Target, an arginyl-tRNA synthetase from a Flavobacteriaceae bacterium (possibly one domain of it): MLRNVSYKNDSTKNEIDGLIGNSYSFIEKIKKGGVGSGKLLITKANKEIENLLILDQNTNNCNIELRAKGIIIYFRSLLETYGLAIPYYKLVVFKVTENEYTFNIDSKFLKIKVKSENDHSFIRKIMEEKAKNTENYIP
Starting binder, an antibody Fv with a heavy chain (HC) and a light chain (LC): VH: DVKLQESGGGSVKLGGSLKLSCVVSGFTFSDYAMSWVRQTPEKRLELVAVIRGDGTITYYPDNVKGRFTISRDNAENTLYLQMSSLKSEDTALYYCARYEKGEPAMDYWGQGTSVTVSS VL: DIQLTQSPASLAVSLGQRATISCRASQSVTSGRRKYLHWYQHKPGQPPKLLIKYASTLVSGVPARFSGSGSGTDFTLNIHPVEEEDTATYYCQHLYFYSFTFGGGTKLEIK

Backbone model:
């Protein structure tokens, strides 16, 4: 689910929260050792997302936020902020090279370059949360 | 003193090829997305192509996709449009245009170069 | 996917009067608080010139007799008072989220 999240919008918030869960509380964030990534570099994307990035000036950064039922990947397009919400049951992550991962949902994808072991560790945290979510899944 | 200067226009037969150039000065070229926009004989403005400042992303509307290629040489401050399989509807005045930083609007345009496609 | 319909296709206005040009979008061009609708002036023999961005923001160096308004799908360019140098074709333009579109243009003449 790709949405413009630049401005407060209860309908958009409800769609995202329904798909991937609410934002974690302050206490929950502390217990999880943080729920947000650092700045990650987008190096490739599906055409829809690339067209959002075509007018941007320089480095295409994104960041990832954990939610109870999935993740949301934030990035900028001009003066707007977009969120790609991915529920864990649809999330597919590939390690392409030592420092590159793809995050996939259906026909959409982002290829992301990481800079540090902290970034790798956060991606492992995502995969751990996905595994926990899969164990509790009842079809 | 932003300057955009197109060249390479002319007459070409149906199915032919032509390469347009736009030499730019007065700004850091690699920081700016660029477009080719054409004005038809009916005075309509149509997007032809868009290219990101670093050249890594391009966009084409369906009516030129596969026939036209936008490119840039940031070291030479030059934007290009390679046109092939030209059709009569490609007859137009072709403009090079710069996007304002952080804005979805084109703040500087060249004078245009004329392309005529004849049978 | 958004189409822009300008009206009228042409108009003739007396010197010193008001010219009003409409642009209608097939769907809303507003995202949040931003109205992704811009206006250009194109005089023959000159490059197009950006007049107004985001429906109502006047570009630096553009005379104050130009103004823009509107929201959602309906937008207006006003020129008051009209001067001789305003003879041109005026275009509305939209660019947001894959949609890159010009209106068909409105030719303004001073009678």
């Amino acid at each position: 689910m790709l949405r413009n999240v630049s401005y407060k919008n209860d309908s958009t918030k409800n769609e995202i929260d329904g798909l991937i869960g609410n934002s974690y509380s302050f206490i929950e964030k502390i217990k999880k050792g943080g729920v947000g990534s650092g700045k990650l570099l987008i190096t490739k994307a599906n055409k829809e997302i690339e067209n959002l990035l075509i007018l941007d000036q320089n480095t295409n950064n994104c960041n990832i936020e954990l939610r109870a039922k999935g993740i949301i990947i934030y990035f900028r397009s001009l003066l707007e902020t977009y969120g790609l919400a991915i529920p864990y049951y649809k999330l597919v992550v590939f390690k392409v090279t030592e420092n590159e991962y793809t995050f996939n949902i259906d026909s959409k994808f982002l290829k992301i370059k990481v800079k540090s072991e902290n970034d790798h560790s956060f991606i492992r945290k995502i995969m751990e949360e996905k595994a926990k979510n899969t164990e509790n899944y009842i079809p | 003193d932003v300057k955009l200067q197109e060249s390479g226009g002319g007459s070409v037969k149906l199915g032919g090829s032509l390469k347009l150039s736009c030499v730019v000065s007065g700004f850091t070229f690699s920081d700016y997305a660029m477009s080719w926009v054409r004005q038809t004989p009916e005075k309509r403005l149509e997007l032809v192509a868009v290219i990101r400042g670093d050249g890594t992303i391009t966009y084409y509307p369906d009516n030129v996709k596969g026939r036209f290629t936008i490119s840039r040489d940031n070291a030479e401050n030059t934007l290009y449009l390679q046109m092939s399989s030209l059709k009569s509807e490609d007859t137009a005045l072709y403009y090079c245009a710069r996007y304002e930083k952080g804005e979805p609007a084109m703040d500087y345009w060249g004078q245009g170069t004329s392309v005529t496609v004849s049978s | 996917d958004i189409q822009l319909t300008q009206s009228p296709a042409s108009l003739a206005v007396s010197l010193g009067q008001r010219a009003t040009i409409s642009c209608r979008a097939s769907q809303s061009v507003t995202s949040g608080r931003r109205k992704y609708l811009h206006w250009y002036q194109h005089k023959p023999g000159q490059p197009p010139k950006l007049l107004i961005k985001y429906a109502s923001t006047l570009v630096s160096g553009v005379p104050a007799r130009f103004s823009g308004s509107g929201s959602g799908t309906d937008f207006t360019l006003n020129i008051h008072p009209v001067e001789e140098e305003d003879t041109a074709t005026y275009y509305c333009q939209h660019l947001y989220f894959y949609s890159f579109t010009f209106g068909g243009g409105t030719k303004l003449e001073i009678k």

Residues are numbered sequentially along each chain, so antibody numbers here may differ from standard schemes. The structures below are modelled, and the changes in binding are a computational model's predictions, not laboratory observations.

The site on the target combines three kinds of surface. A helix offers K47, E48, E50, N51, L53 and I54, and runs into a loop with L55, D56, Q57, N58 and N60. Beside it are strands carrying L2, R3, N4, E80 and Y82. Y7, K8 and L78 sit in nearby loops. Greasy side chains therefore lie close to charged ones and to exposed backbone.

In the starting model, HC covers the end of the helix and the loop after it. A33 and Y99 rest against L55, V50 and I57 cover I54, and P104 meets L78. R52 hydrogen-bonds to the backbone of L53 and N58 and to N60. LC covers the strands and the near side of the helix: S31 hydrogen-bonds to N4, Y36 to E80, and Y96 to N4 and Y82, while F97 lies on L52 and Y82, and Y98 on E48 and N51. In each round, replacements are made on the best design so far, the incumbent. Try to predict each result before reading it.

The first round makes three replacements: E to Y at position 103 of HC, S to D at position 31 of LC, and F to S at position 97 of LC. E103 only grazes L78, S31 hydrogen-bonds to N4, and F97 lies against L52 and Y82. Together, the three are predicted to leave binding to the target about unchanged, and the incumbent stays. D31 keeps the bond to N4, Y103 still only grazes L78, and S97 has little contact with L52 and Y82. The lost aromatic packing may be offset by a new hydrogen bond from HC R52 to the backbone of D56, though the round cannot separate the three effects.

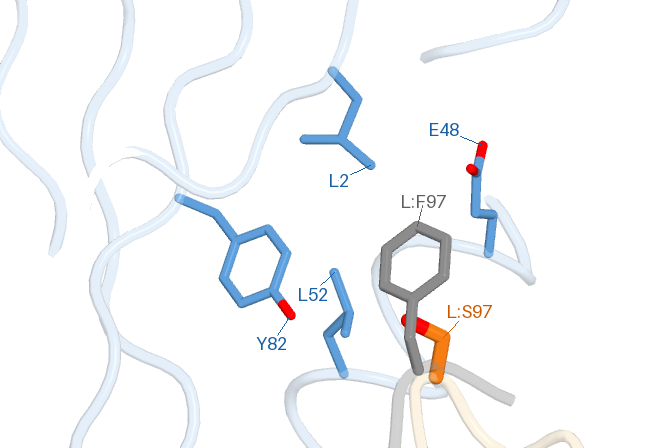
LC F97S, with target residues L2, E48, L52 and Y82; the old side chain is gray, the new one orange and the target's residues blue. Each close-up shows one of several predicted models, with close polar atoms joined by dashes; the text goes by what most predictions agree on, which may be fewer bonds.

Next comes a single replacement, G to Y at position 32 of LC. This glycine sits beside the target's Y7 and makes only slight contact with it. Bearing tyrosine here, the binder is predicted to bind the target with about the same strength, so the incumbent remains. The new ring does lie against Y7, but the neighbouring S31 loses its hydrogen bond to N4. A plausible reading is that the aromatic contact gained and the polar contact lost roughly cancel.

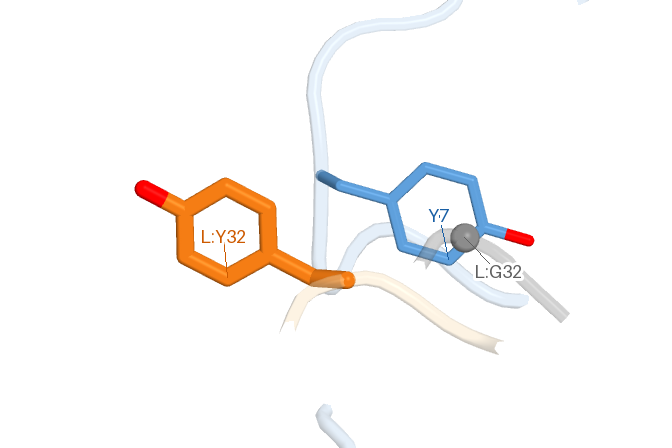
LC G32Y, with target residue Y7.

The third round combines Y to N at position 32 of HC, E to Y at position 103 of HC, and Y to E at position 98 of LC. Y32 has no steady contact with the target, E103 grazes L78, and Y98 packs against E48 and N51. If all three are introduced into the binder, binding to the target is predicted to improve, and this design becomes the incumbent. The direct contacts do not obviously explain it: N32 and Y103 make only slight contact, and E98 sits near E48, which carries the same charge. The gains appear elsewhere, with new hydrogen bonds from the backbone of HC D31 to Q57, from HC R52 to the backbone of D56, and from LC S31 to Y82. LC Y96 loses its bond to N4, and F97 its packing on Y82. The extra polar contacts may account for the gain, but no single replacement can be credited.

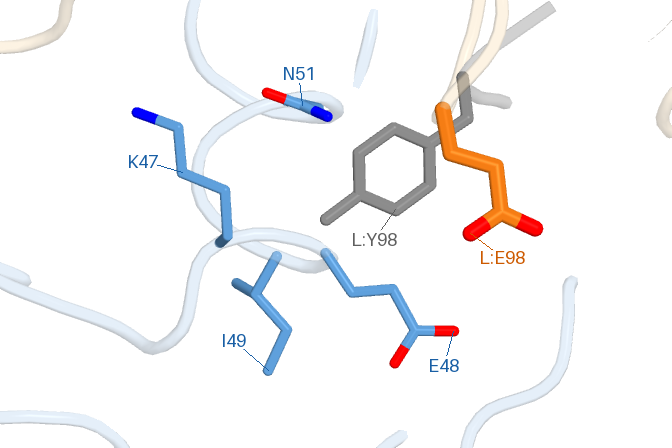
LC Y98E, with target residues K47, E48, I49 and N51.

Now S to D at position 31 of LC is tested alone. In the incumbent, S31 hydrogen-bonds to both N4 and Y82. With aspartate, binding is predicted to weaken, and the incumbent stays. D31 keeps the bond to N4 but not the one to Y82. That lost polar contact is a likely reason; the larger, charged side chain does not replace it here.

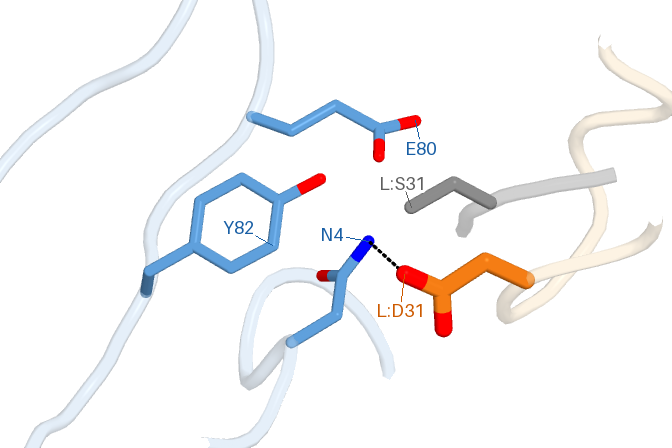
LC S31D, with target residues N4, E80 and Y82.

The next round replaces Y with L at position 99 of HC, where the tyrosine ring lies against L55. For the leucine variant, the strength of binding is predicted to shrink greatly, and the replacement is dropped. The model no longer gives a trustworthy placement, so there are no new contacts to read. Leucine is greasy too, which suggests that greasiness alone is not enough here and that the broad aromatic ring matters.

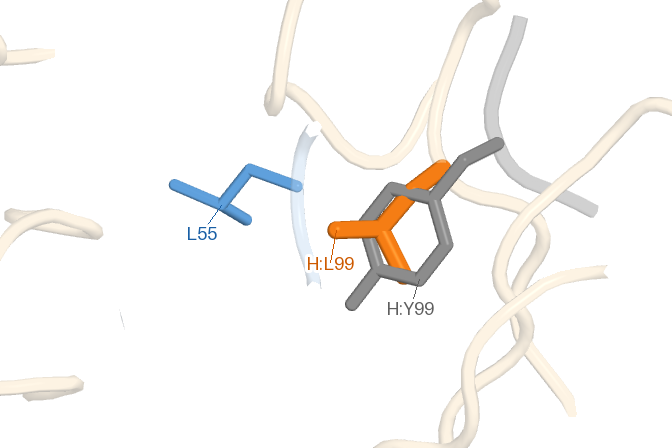
HC Y99L, with target residue L55.

Three replacements follow: G to W at position 102 of HC, G to T at position 32 of LC, and Y to N at position 96 of LC. G102 lightly touches L78, G32 lightly touches N4, Y7 and E80, and Y96 packs against L52 and Y82 while hydrogen-bonding to Y82. The combination is predicted to weaken binding severely, and the incumbent is kept. Again the model finds no reliable arrangement. Losing the aromatic ring at 96 and adding a bulky one at 102 are both plausible causes, but the round does not tell them apart.

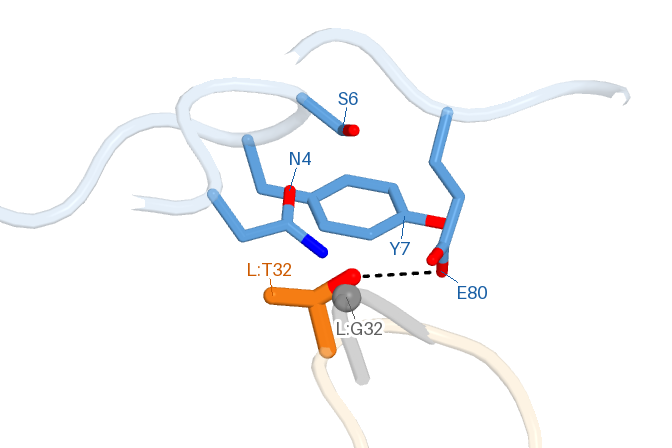
LC G32T, with target residues N4, S6, Y7 and E80.

This round changes D to R at position 31 of HC, S to T at position 31 of LC, and F to R at position 100 of LC. HC D31 hydrogen-bonds to Q57 through its backbone, LC S31 bonds to N4 and Y82, and F100 lies against N51. Bearing these substitutions, the binder is predicted to bind the target with about unchanged strength, and the incumbent stays. HC R31 keeps the backbone bond and adds packing on Q57. LC T31 loses both hydrogen bonds, while R100 gains one to the backbone of N51. Polar contacts lost in one place and won in another may balance out.

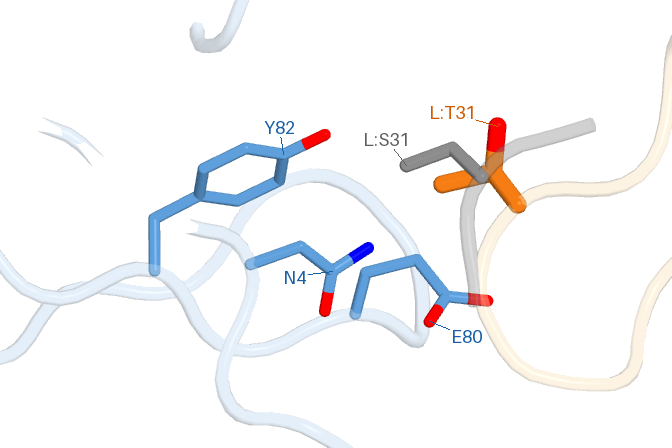
LC S31T, with target residues N4, E80 and Y82.

The following round puts tyrosine back at position 32 of HC (N to Y), with S to D at position 31 of LC and E to K at position 98 of LC. N32 slightly touches Q57, S31 bonds to N4 and Y82, and E98 sits near E48. If these are introduced into the binder, binding to the target is predicted to weaken, so none is carried forward. Y32 still makes only slight contact, D31 loses both hydrogen bonds, and K98 has only a faint contact with N51. The loss at position 31 fits the weaker result seen when that replacement was made alone, but the shares of the other two remain unknown.

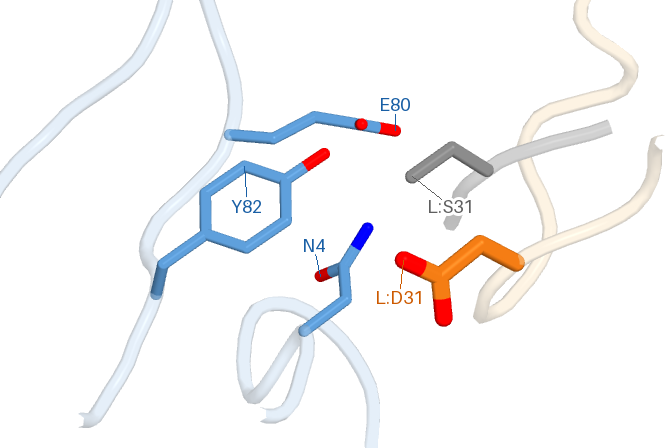
LC S31D, with target residues N4, E80 and Y82.

Next, R becomes Y at position 52 of HC. R52 hydrogen-bonds to the backbone of L53, D56 and N58 and to N60, and also packs against I54. With tyrosine, binding is predicted to collapse, and the incumbent is untouched. No dependable placement emerges. Tyrosine has a single hydroxyl and no positive charge, so it probably cannot replace arginine's several polar contacts at once.

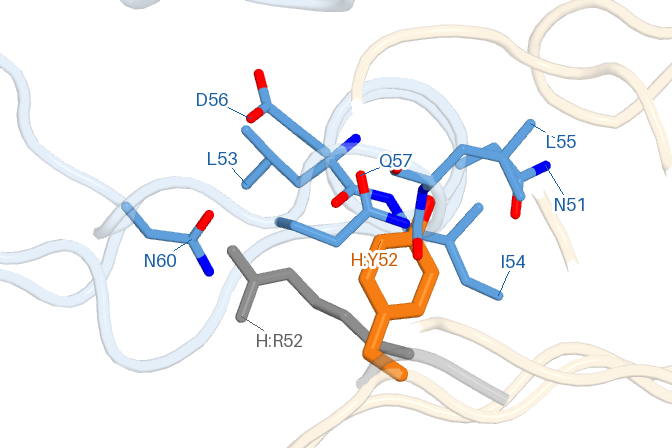
HC R52Y laid onto the earlier design's pose, with target residues N51, L53, I54, L55, D56, Q57 and N60.

Three neighbouring HC replacements come together: N to Y at 32, Y to D at 99, and E to Q at 100. N32 grazes Q57, Y99 packs on L55, and E100 has no steady contact. For this variant, the strength of binding is predicted to shrink greatly, and the incumbent stands. The model again offers no reliable placement. A charged aspartate in place of a ring against L55 is the likeliest culprit, in keeping with the earlier leucine result, though the three were not tested separately.

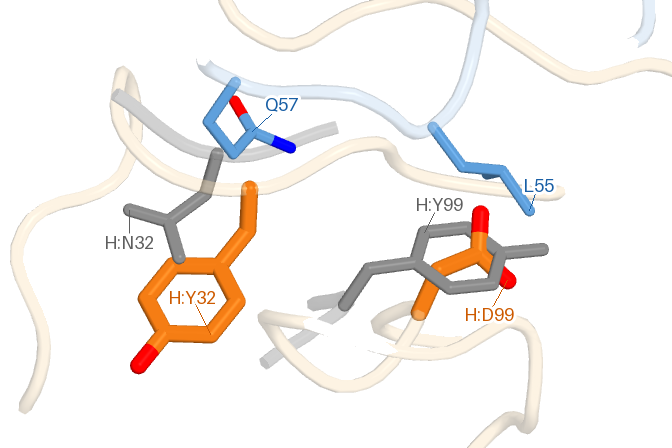
HC Y99D and N32Y, with target residues L55 and Q57.

Now P changes to G at position 104 of HC, where the proline packs against L78. This replacement is predicted to weaken binding to the target, and it is not kept. G104 makes only glancing contact with L55 and L78. Glycine has no side chain to cover the leucine, which likely accounts for the loss.

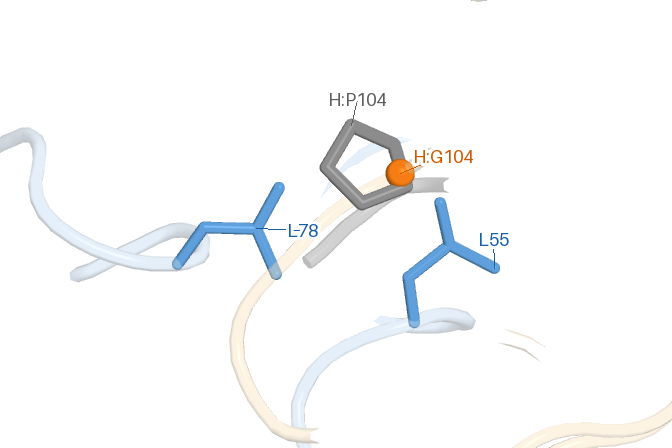
HC P104G, with target residues L55 and L78.

The next replacement is F to Y at position 97 of LC. In the incumbent, F97 packs against L2, E48 and L52. Bearing tyrosine here, the binder is predicted to bind the target more strongly, and it becomes the incumbent. Y97 gives up L2 but keeps E48 and L52, and its backbone now hydrogen-bonds to N51. LC R34 also gains a hydrogen bond to the backbone of L78, while HC D31 loses its backbone bond to Q57. The gain may come from these added hydrogen bonds, with the aromatic packing largely kept.

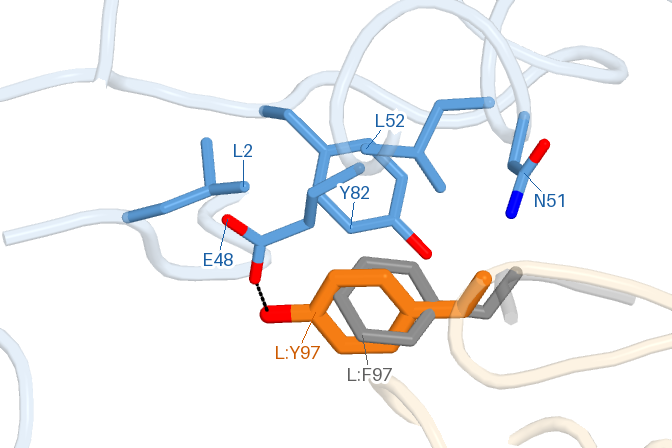
LC F97Y, with target residues L2, E48, N51, L52 and Y82.

With Y97 in place, S to D at position 31 of LC is tried alone once more. S31 again bonds to N4 and Y82. If aspartate is introduced, binding to the target is predicted to weaken, this time by a large margin, and the incumbent stays. D31 has only slight contact with N4 and Y82. R34 loses its bond to the backbone of L78, and Y96 loses its contacts with S77 and L78. The broad loss of contacts fits the result, though why one replacement disturbs so much is not clear.

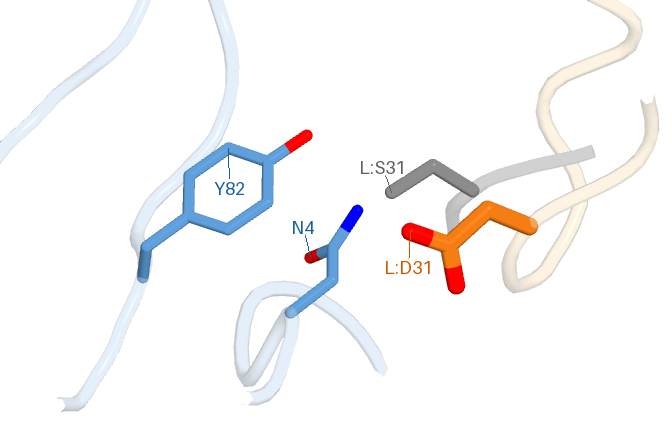
LC S31D, with target residues N4 and Y82.

M to I at position 106 of HC comes next. This methionine has no steady contact with the target. With isoleucine, binding is predicted to weaken greatly, and the incumbent is kept. Position 106 still makes no contact, and the one recorded loss is the bond from LC R34 to the backbone of L78. That hardly explains so large a drop; the differently shaped side chain may disturb the binder internally.

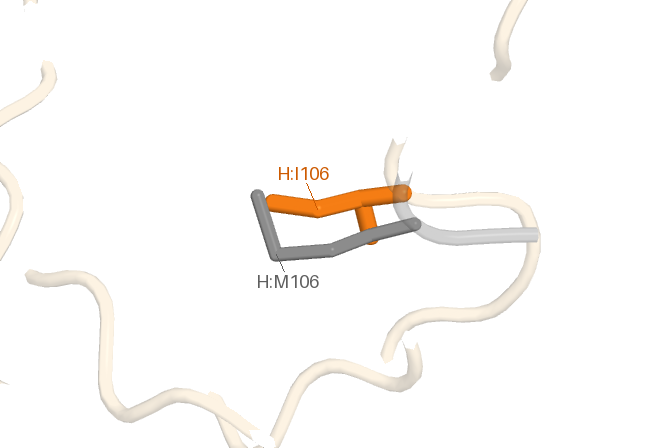
HC M106I, with no target residue close enough to be drawn.

This round combines E to K at position 100 of HC, S to D at position 31 of LC, and Y to S at position 97 of LC. E100 has no steady contact, S31 bonds to N4 and Y82, and Y97 packs on E48 and L52 while its backbone bonds to N51. For this variant, the strength of binding is predicted to grow, and the design becomes the incumbent. K100 remains without contact. S97 drops the ring's packing but keeps the backbone bond. D31 now lies against R3 and N4 and hydrogen-bonds to the backbone of N4, and LC Y36 gains bonds to N4 and Y82. The opposite charges of D31 and R3 may help, but the gain belongs to the combination, since aspartate alone weakened both earlier incumbents.

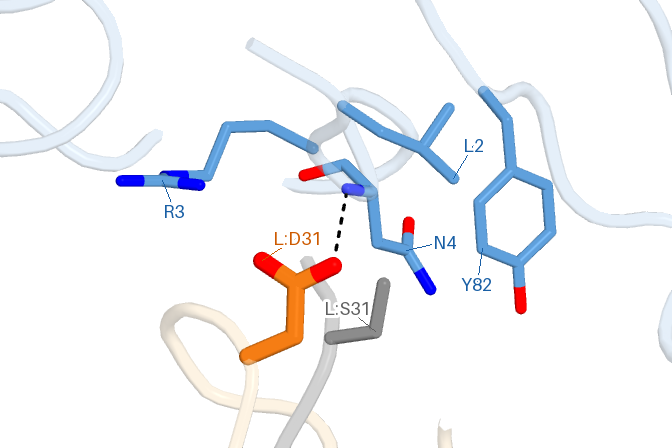
LC S31D, with the old binder laid onto the new pose and target residues L2, R3, N4 and Y82.

That last design is the overall best, and it is predicted to bind much more strongly than the starting one. It differs by Y32N, E100K and E103Y in HC, and by S31D, F97S and Y98E in LC.

Final binder: VH: DVKLQESGGGSVKLGGSLKLSCVVSGFTFSDNAMSWVRQTPEKRLELVAVIRGDGTITYYPDNVKGRFTISRDNAENTLYLQMSSLKSEDTALYYCARYKKGYPAMDYWGQGTSVTVSS VL: DIQLTQSPASLAVSLGQRATISCRASQSVTDGRRKYLHWYQHKPGQPPKLLIKYASTLVSGVPARFSGSGSGTDFTLNIHPVEEEDTATYYCQHLYSESFTFGGGTKLEIK

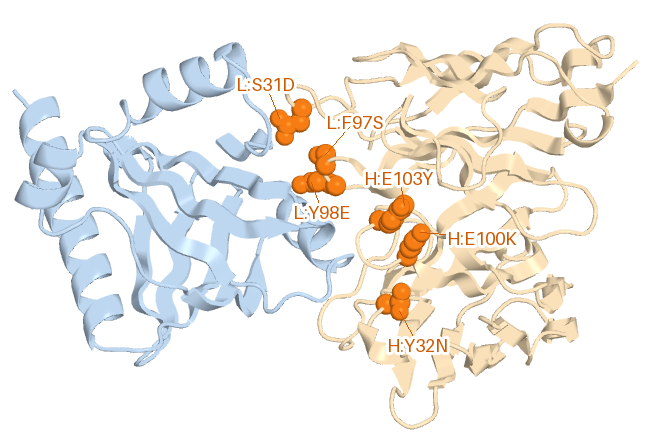
The whole final complex, with the target pale blue, the binder pale orange, and the side chains that differ from the start shown as orange spheres.

What does this target want from a binder? On HC, the predictions favor an arginine at 52, which reaches the backbone of L53, D56 and N58 as well as N60; tyrosine fails there. They favor an aromatic ring at 99 against L55: leucine fails alone, and aspartate fails in company. Proline at 104 is favored over glycine for covering L78. A33, V50 and I57 provide small or greasy contacts with L55 and I54 in the final model, but they were never varied. Methionine at 106 is best left alone, even though it does not touch the target.

On LC, the predictions are more conditional. At 31, serine suits the earlier incumbents, while aspartate pays off only alongside K100 and S97, where it reaches R3 and N4. At 97, tyrosine improves on phenylalanine when tested alone, yet serine works in the final combination, so the shared backbone bond to N51 may matter more than the ring. At 98, glutamate belongs to a winning trio and in the final model lies against K47 as well as E48; lysine appears only in a weaker one, so that preference stays tentative. R34 forms a salt bridge with E80, and Y36 bonds to N4 and Y82, which makes both sensible to keep, though neither was tested.

The predictions therefore favor keeping the ring and the arginine that grip the helix end, and avoiding changes that strip cover from L55 or L78. Polar changes facing the strands are best judged in combination, because the same replacement can hurt in one setting and belong to an improvement in another.